Student: How does an antibody grip a surface made mostly of charged and polar side chains, which water already serves well? The target is the ATP synthase F1 delta/epsilon subunit N-terminal domain-containing protein from unclassified Candidatus Margulisiibacteriota.

Target: MSQKLQCKIWSLKEKLFEGEIDSITYPNIDLGPTTILKDHIATVGLIKKGKLKYQANDELQSLEVSKGIIHVEKNQVVVLLMPS

Starting antibody Fv: VH: DVQLQESGPSLVKPSQTLSLTCSVTGDSVTSKSWSWIRKFPGNRLEYMGYVTRSGRTYYNPSLKSRISITRDTSKNQYYLDLNSVTTEDTATYYCANNNGDYWGQGTLVTVSA VL: DIVLTQSPATLSVTPGNSVSLSCRASQSMSSNLHWYQQKSHESPRLLIKYISERVSGIPSRFSGSGSGTDFTLSINSVETEDFGMYFCQQSRVNKKTFGGGTKLEIK

Folding the sequences together gives this model.
Amino acid sequence: MSQKLQCKIWSLKEKLFEGEIDSITYPNIDLGPTTILKDHIATVGLIKKGKLKYQANDELQSLEVSKGIIHVEKNQVVVLLMPS
Amino acid sequence: DVQLQESGPSLVKPSQTLSLTCSVTGDSVTSKSWSWIRKFPGNRLEYMGYVTRSGRTYYNPSLKSRISITRDTSKNQYYLDLNSVTTEDTATYYCANNNGDYWGQGTLVTVSA
Amino acid sequence: DIVLTQSPATLSVTPGNSVSLSCRASQSMSSNLHWYQQKSHESPRLLIKYISERVSGIPSRFSGSGSGTDFTLSINSVETEDFGMYFCQQSRVNKKTFGGGTKLEIK
């Protein structure tokens, strides 16, 4: 098995999620819903208001977000969420 | 096609460790996240914890100092160890995959002196 | 902890009639609210996931609805095999919790 996609989702106050994920779909400001899978090339995305969805531990999670950024590199996903 | 079966003692004395095995057939123990759930007398269900596909664990905080969930990939099994049991740990114990698609038949464990 | 309160505790119904089972959450939920059935001497069976998604093989008389803190499992035209316990369960946070259950019994 190659490396698994690792994810951290933070807000100003706390860590909202940290762990292994299979996928994450974010509302990209320019592209709309954009999905990151294992072995995705390095990217930075701007998150607009919408739903952030991620598959973790065989379950789908859905989080309402207002804005933020996502950074993907070497199977590491970091989401930083800003207040509306 | 995926089947789960719990095994272990039906009677455990207070202060001992309750140890249960879940045997997985039809899938690899490393292909899913696997959990333990128990049902107390009176139909109350409690989620105890899980082990992920990569082997990381999560434990219900009410049990965290007493619970251990491990697995053995060569035997295709995962395990529950619950330390320092009391009569309040008497329950039917189930293994299941984490999203709840597959469940074992359950095993009643009585904690009694 | 997210507390799930199910009501009523017991619901008596004549086969053929329809019922609704309530689950109320102590916090607003996203979509991570699920429903299980457990008949006597059987393991729990997942019926509805993510509020309203019926699991494959579950009869269409079962449906789920709700949002926020209030969720409902509906059974249209109850059949004799439907009697048993029904639990809601949340997976919004890592510490998953179950409701206290509703017993569906013959009137």

Tutor: It has to replace that water with well-placed partners. Every structure here is modelled, and every binding outcome is a prediction from it, not a measurement. Numbering runs sequentially along each chain; binder residues carry VH or VL, and the rest are the target's. The starting design has no reliable pose.

Student: Is VH S33A + VL S30Y neutral for binding?

Tutor: No, the predicted benefit is large, and this becomes the running best. A pose emerges in which VL Tyr30, in CDR-L1, rests on Leu16 and Leu63 and hydrogen-bonds to Glu14, while VH Ala33 grazes Asp58. An aromatic ring suits those leucines, though the two edits share the credit.

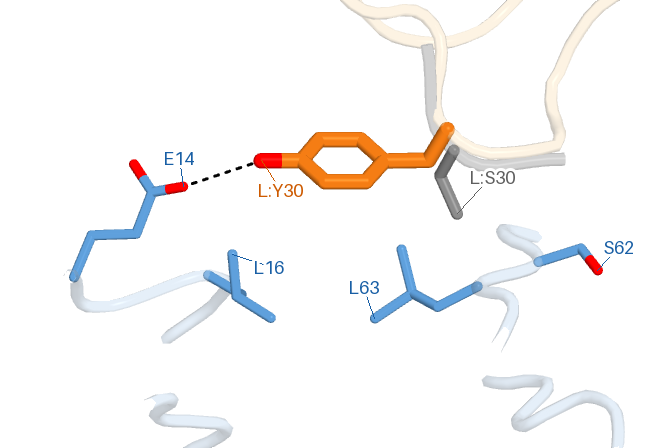
VL S30Y near target Glu14, Leu16 and Leu63, with the old binder laid onto the new pose, the old side chain gray, the new orange and target residues blue. These views use one predicted model apiece and draw its polar contacts as dashes; only those that persist from model to model count as bonds in the text.

Student: Does VL S91R damage the interface?

Tutor: No, predicted binding holds about level, and the edit is not kept. This CDR-L3 position retains its backbone hydrogen bond to Gln61 and adds a salt bridge to Glu59, while VH Arg56 pairs with Glu20. VL Arg92 loses its bond to Gln61, perhaps offsetting the gains.

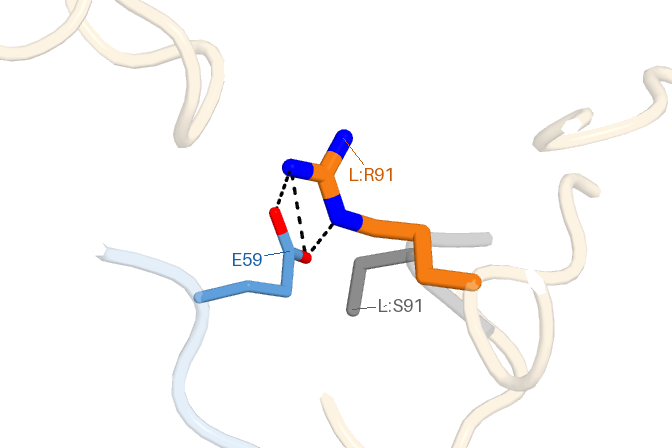
VL S91R beside target Glu59.

Student: Will VH R53I + VL Y30F let the binder engage more strongly?

Tutor: No, far less strongly by prediction, with no dependable pose. Isoleucine cannot make the salt bridge from VH Arg53, in CDR-H2, to Asp58, and phenylalanine lacks the hydroxyl that reaches Glu14. Either loss could matter.

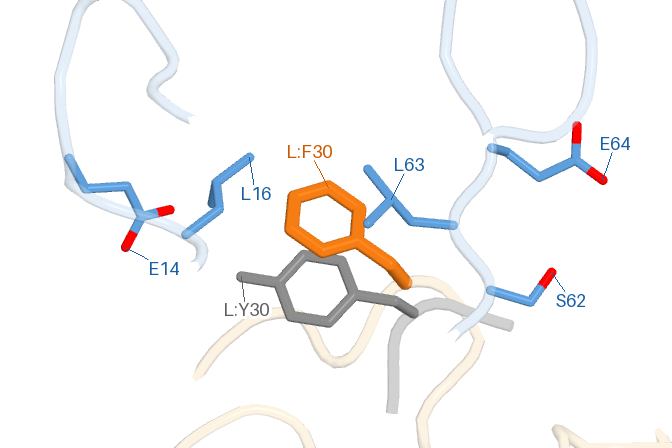
VL Y30F near target Glu14, Leu16 and Leu63.

Student: Claim: the VL E53T variant binds better than the running best. Agree or disagree?

Tutor: Disagree; it is predicted to bind far worse, and the pose becomes uncertain. VL Glu53, in CDR-L2, forms a salt bridge with Lys51. Threonine is shorter and uncharged, so that pairing probably helps anchor the binder.

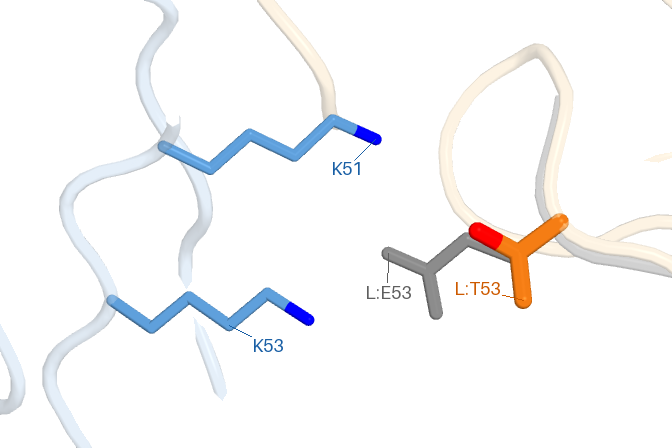
VL E53T near target Lys51 and Lys53, with the variant laid onto the earlier design's pose.

Student: What happens to binding with VL S52D?

Tutor: It is predicted to rise, giving a new running best. The serine has no lasting contact, whereas aspartate offers Lys51 a second acidic partner, a likely source of the gain. VL Ser31 also adds hydrogen bonds to Ser62, and VL Tyr50 settles against Lys53. The bonds from VL Tyr30 to Glu14 and VL Arg92 to the Leu16 backbone disappear.

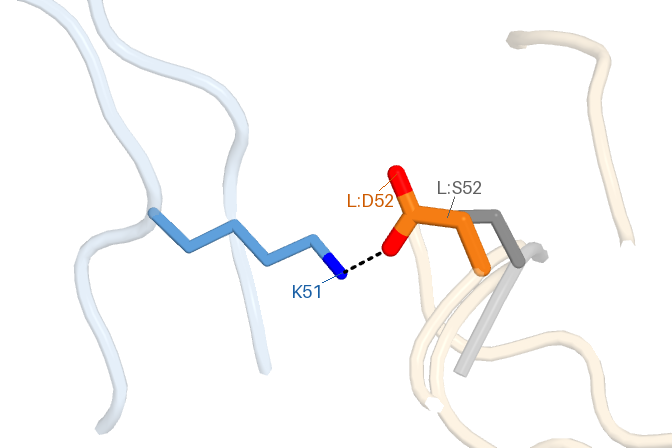
VL S52D beside target Lys51.

Student: Is VL M29V a neutral change?

Tutor: No, it is computed to be beneficial and is carried forward. Neither side chain touches the target steadily, so contacts do not explain it. Valine might help shape CDR-L1.

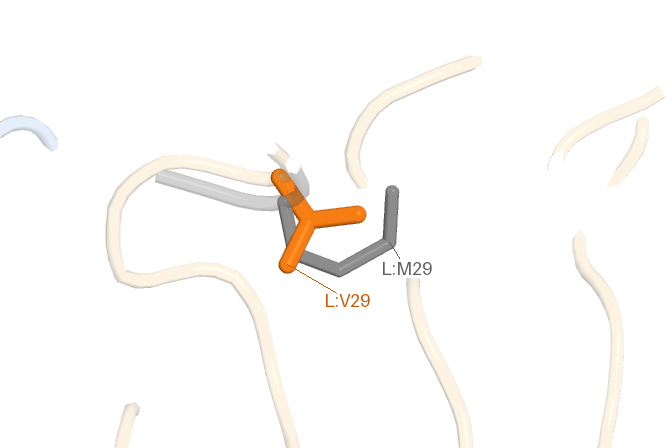
VL M29V, with no target residue close enough to draw.

Student: Can you tell me whether VH R53G + VL D52N + VL S91M + VL R92K harms the interface?

Tutor: Yes, predicted binding suffers heavily. VH Gly53 gives up salt bridges to Asp22 and Asp58, VL Asn52 offers Lys51 only a hydrogen bond, and VL Lys92 hardly reaches Gln61. VL Met91 keeps its backbone bond. Losing charge pairs on both chains is a plausible cause, but no edit is isolated.

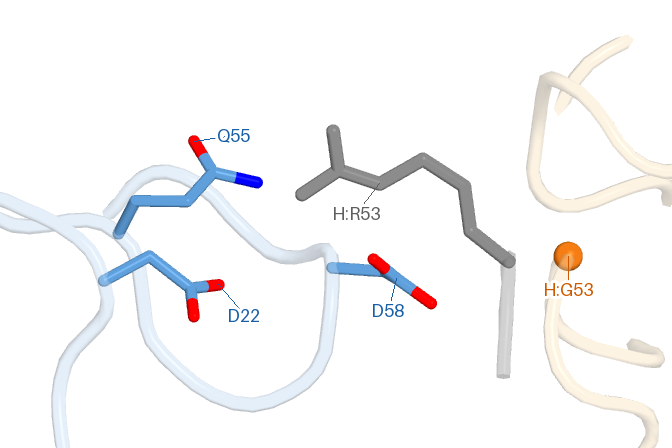
VH R53G near target Asp22, Gln55 and Asp58.

Student: Will VH T52E + VH Y58R + VL Y30G + VL S31D strengthen engagement?

Tutor: No, it is predicted to be far weaker, with no settled pose. VH Glu52 puts an acid where threonine lies against Asp58, and VL Asp31 puts one near Glu64, so both may be repelled. The tyrosine rings against Asn57 and the two leucines also go, leaving several suspects.

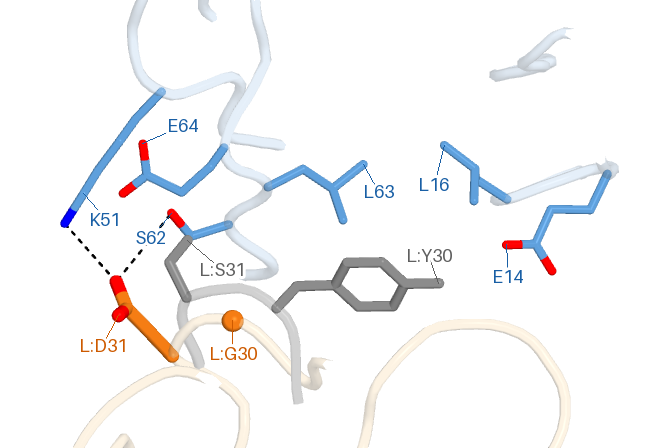
VL S31D + VL Y30G near target Leu16, Ser62, Leu63 and Glu64.

Student: Claim: VL Y30G alone beats the running best. Agree or disagree?

Tutor: Disagree; its predicted binding is worse. Glycine only brushes Ser62 and abandons Leu16 and Leu63, and VL Arg92 loses its bond to Gln61. Covering the leucines seems useful, although a pose survives without it.

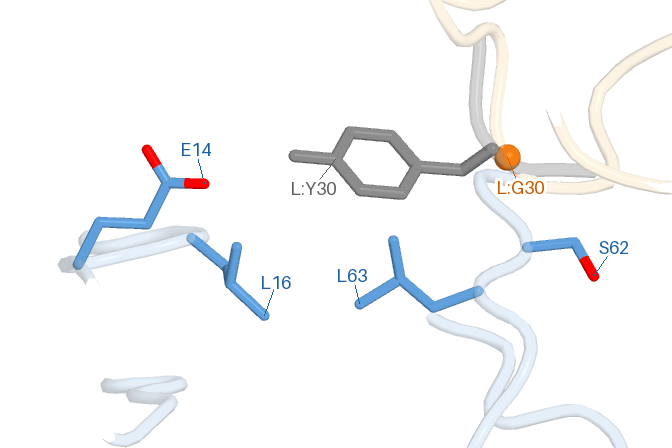
VL Y30G near target Leu16, Ser62 and Leu63.

Student: What happens with VL S31H?

Tutor: Predicted binding goes down. Histidine keeps the backbone-to-backbone bond with Ser62, touches Lys51 and bonds to Glu64, but loses serine's other hydrogen bonds to Ser62 and Leu63. VL Asn32 and VL Tyr50 also shed contacts, suggesting that the ring crowds this strand.

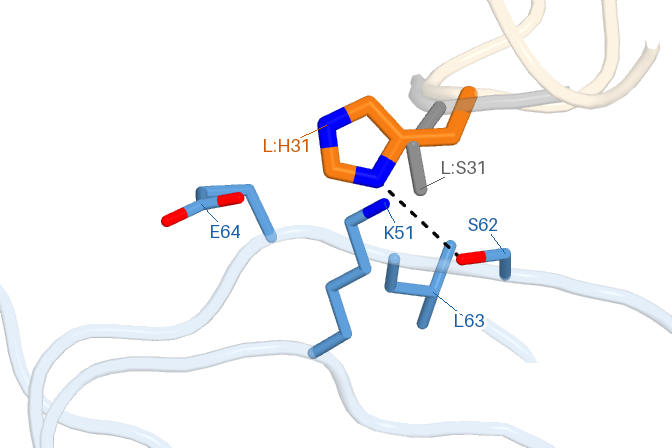
VL S31H among target Lys51, Ser62, Leu63 and Glu64.

Student: Is VH Y50R + VH R56F + VH Y58R + VL E53Y neutral?

Tutor: No, it is predicted to be detrimental. VH Arg50 gains a salt bridge to Glu59, and VH Arg58 still bonds to Asn57, but VH Phe56 lets go of Asn57. VL Tyr53 forfeits salt bridges to Lys51 and Lys53, which may be the main cost, given the threonine result there.

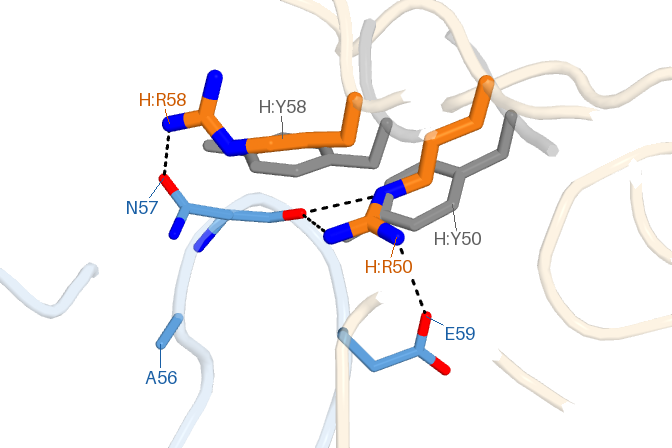
VH Y50R + VH Y58R near target Ala56, Asn57 and Glu59.

Student: Does VH T52Y damage the interface?

Tutor: No, modelled binding stays about the same, and the running best stands. Tyrosine keeps threonine's contact with Asp58 and reaches Glu59 with a hydrogen bond. Meanwhile VH Tyr50 and VH Tyr58 lose their hold on Asn57, so it looks like an even trade.

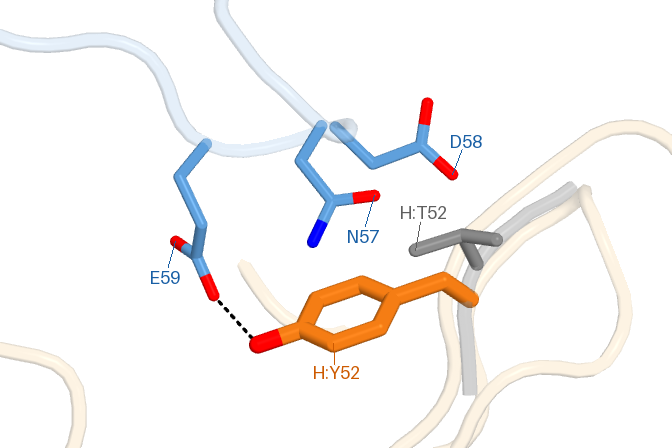
VH T52Y near target Asn57, Asp58 and Glu59.

Student: Will VL N32L make the binder engage more strongly?

Tutor: No, far less strongly in the prediction, and no clear pose remains. VL Asn32 hydrogen-bonds to Gln61 and the Ser62 backbone. Leucine is similar in size but has no amide, presumably leaving those groups unpartnered.

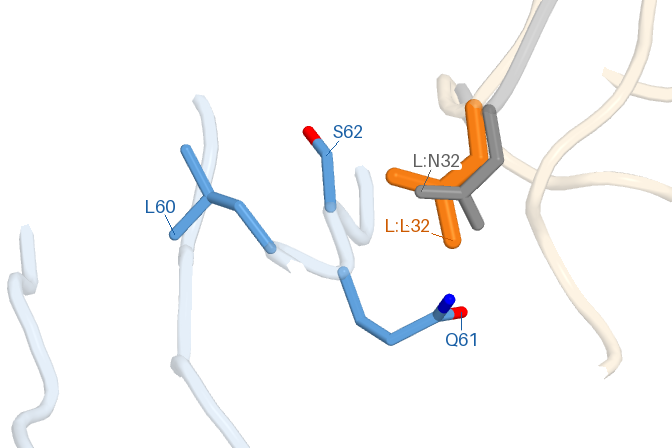
VL N32L near target Leu60, Gln61 and Ser62, with the variant laid onto the earlier design's pose.

Student: Claim: VH R56K + VL Y30S + VL I51V + VL V93F is a better binder. Agree or disagree?

Tutor: Disagree; it is predicted to be about equal and is set aside. VL Ser30 leaves Leu16 but still touches Leu63 and bonds to the backbone of Ser62 and Glu64, perhaps compensating as glycine cannot. The other three new residues make no lasting contact, and the bond from VH Arg56 to Asn57 goes.

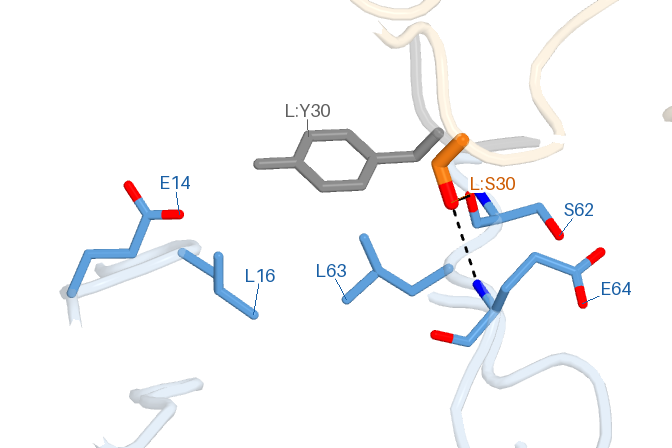
VL Y30S near target Leu16, Ser62, Leu63 and Glu64.

Student: What happens with VH R56K + VH Y58F + VL S31A + VL V93G?

Tutor: Predicted binding goes up, and all four enter the running best. VL Gly93 makes a backbone bond to Gln61 that valine does not, as VL Arg92 loses its own. VL Ala31 nestles against Ser62 and Leu63, keeping the backbone pairing without serine's hydroxyl. Both VH edits surrender hydrogen bonds to Asn57, though VH Phe58 still leans on it. Small residues may fit the strand more closely, but the credit cannot be divided.

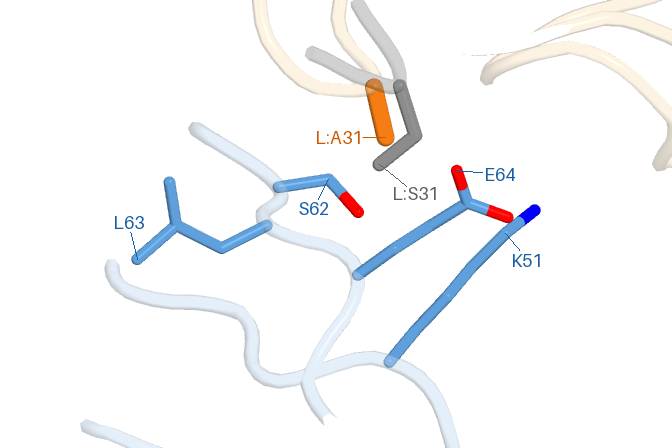
VL S31A near target Ser62, Leu63 and Glu64.

Student: Is VL D52S + VL G93Q neutral for binding?

Tutor: No, it is computed to be harmful. VL Ser52 loses the salt bridge to Lys51, VL Gln93 loses the backbone bond to Gln61, and VL Tyr50 slips off Lys53. The first loss mirrors aspartate's earlier gain, though both edits may contribute.

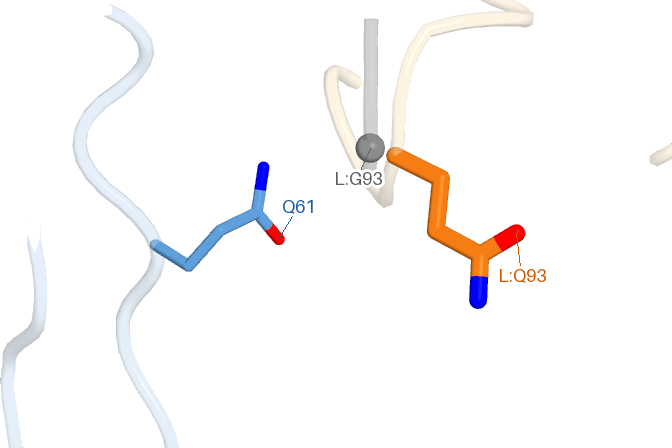
VL G93Q near target Gln61.

Student: Does VL N32H damage the interface?

Tutor: Yes, predicted binding falls sharply, with no trustworthy pose. Histidine can form hydrogen bonds, but its ring probably cannot match asparagine's fit to Gln61 and the Ser62 backbone. Polarity alone seems insufficient.

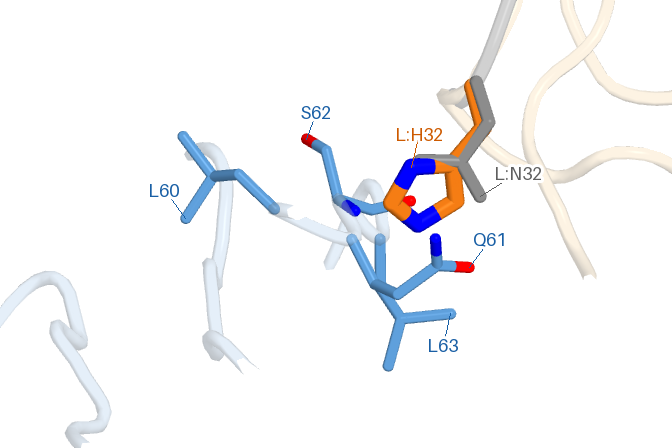
VL N32H near target Gln61 and Ser62, with the variant laid onto the earlier design's pose.

Student: Which design is best overall?

Tutor: The one combining VH S33A + R56K + Y58F with VL M29V + S30Y + S31A + S52D + V93G. It has a confidently modelled interface and is predicted to bind far better than the start.

Final design: VH: DVQLQESGPSLVKPSQTLSLTCSVTGDSVTSKAWSWIRKFPGNRLEYMGYVTRSGKTFYNPSLKSRISITRDTSKNQYYLDLNSVTTEDTATYYCANNNGDYWGQGTLVTVSA VL: DIVLTQSPATLSVTPGNSVSLSCRASQSVYANLHWYQQKSHESPRLLIKYIDERVSGIPSRFSGSGSGTDFTLSINSVETEDFGMYFCQQSRGNKKTFGGGTKLEIK

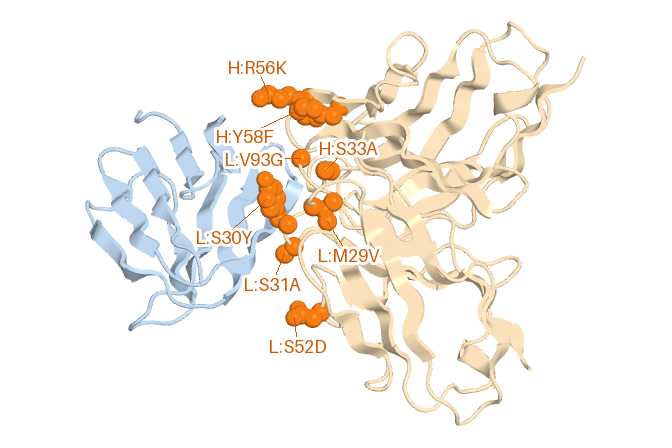
The whole final complex, with the target pale blue, the binder pale orange and side chains that differ from the start as orange spheres.

Student: So what does this target want from a binder?

Tutor: The predictions favor acids at VL 52 and 53, facing Lys51 and Lys53, and asparagine at VL 32 for Gln61 and Ser62. Along that strand they favor tyrosine at VL 30 over Leu16 and Leu63, a small residue at VL 31, and backbone bonds to Gln61 from VL Ser91 and VL Gly93. Valine at VL 29 appears to help indirectly.

At the target's loop, the model has VH Arg53 pairing with Asp58, VH Tyr50 and VH Phe58 holding Asn57, and VL Lys96 and VH Asn98 meeting Glu59, though these roles are not isolated.

The predictions argue against removing the CDR-L2 acids, replacing VL Asn32, or putting glycine at VL 30 or histidine at VL 31. More tentatively, they discourage losing VH Arg53 or placing acids beside Asp58 and Glu64. An extra contact brings little predicted benefit when it displaces others.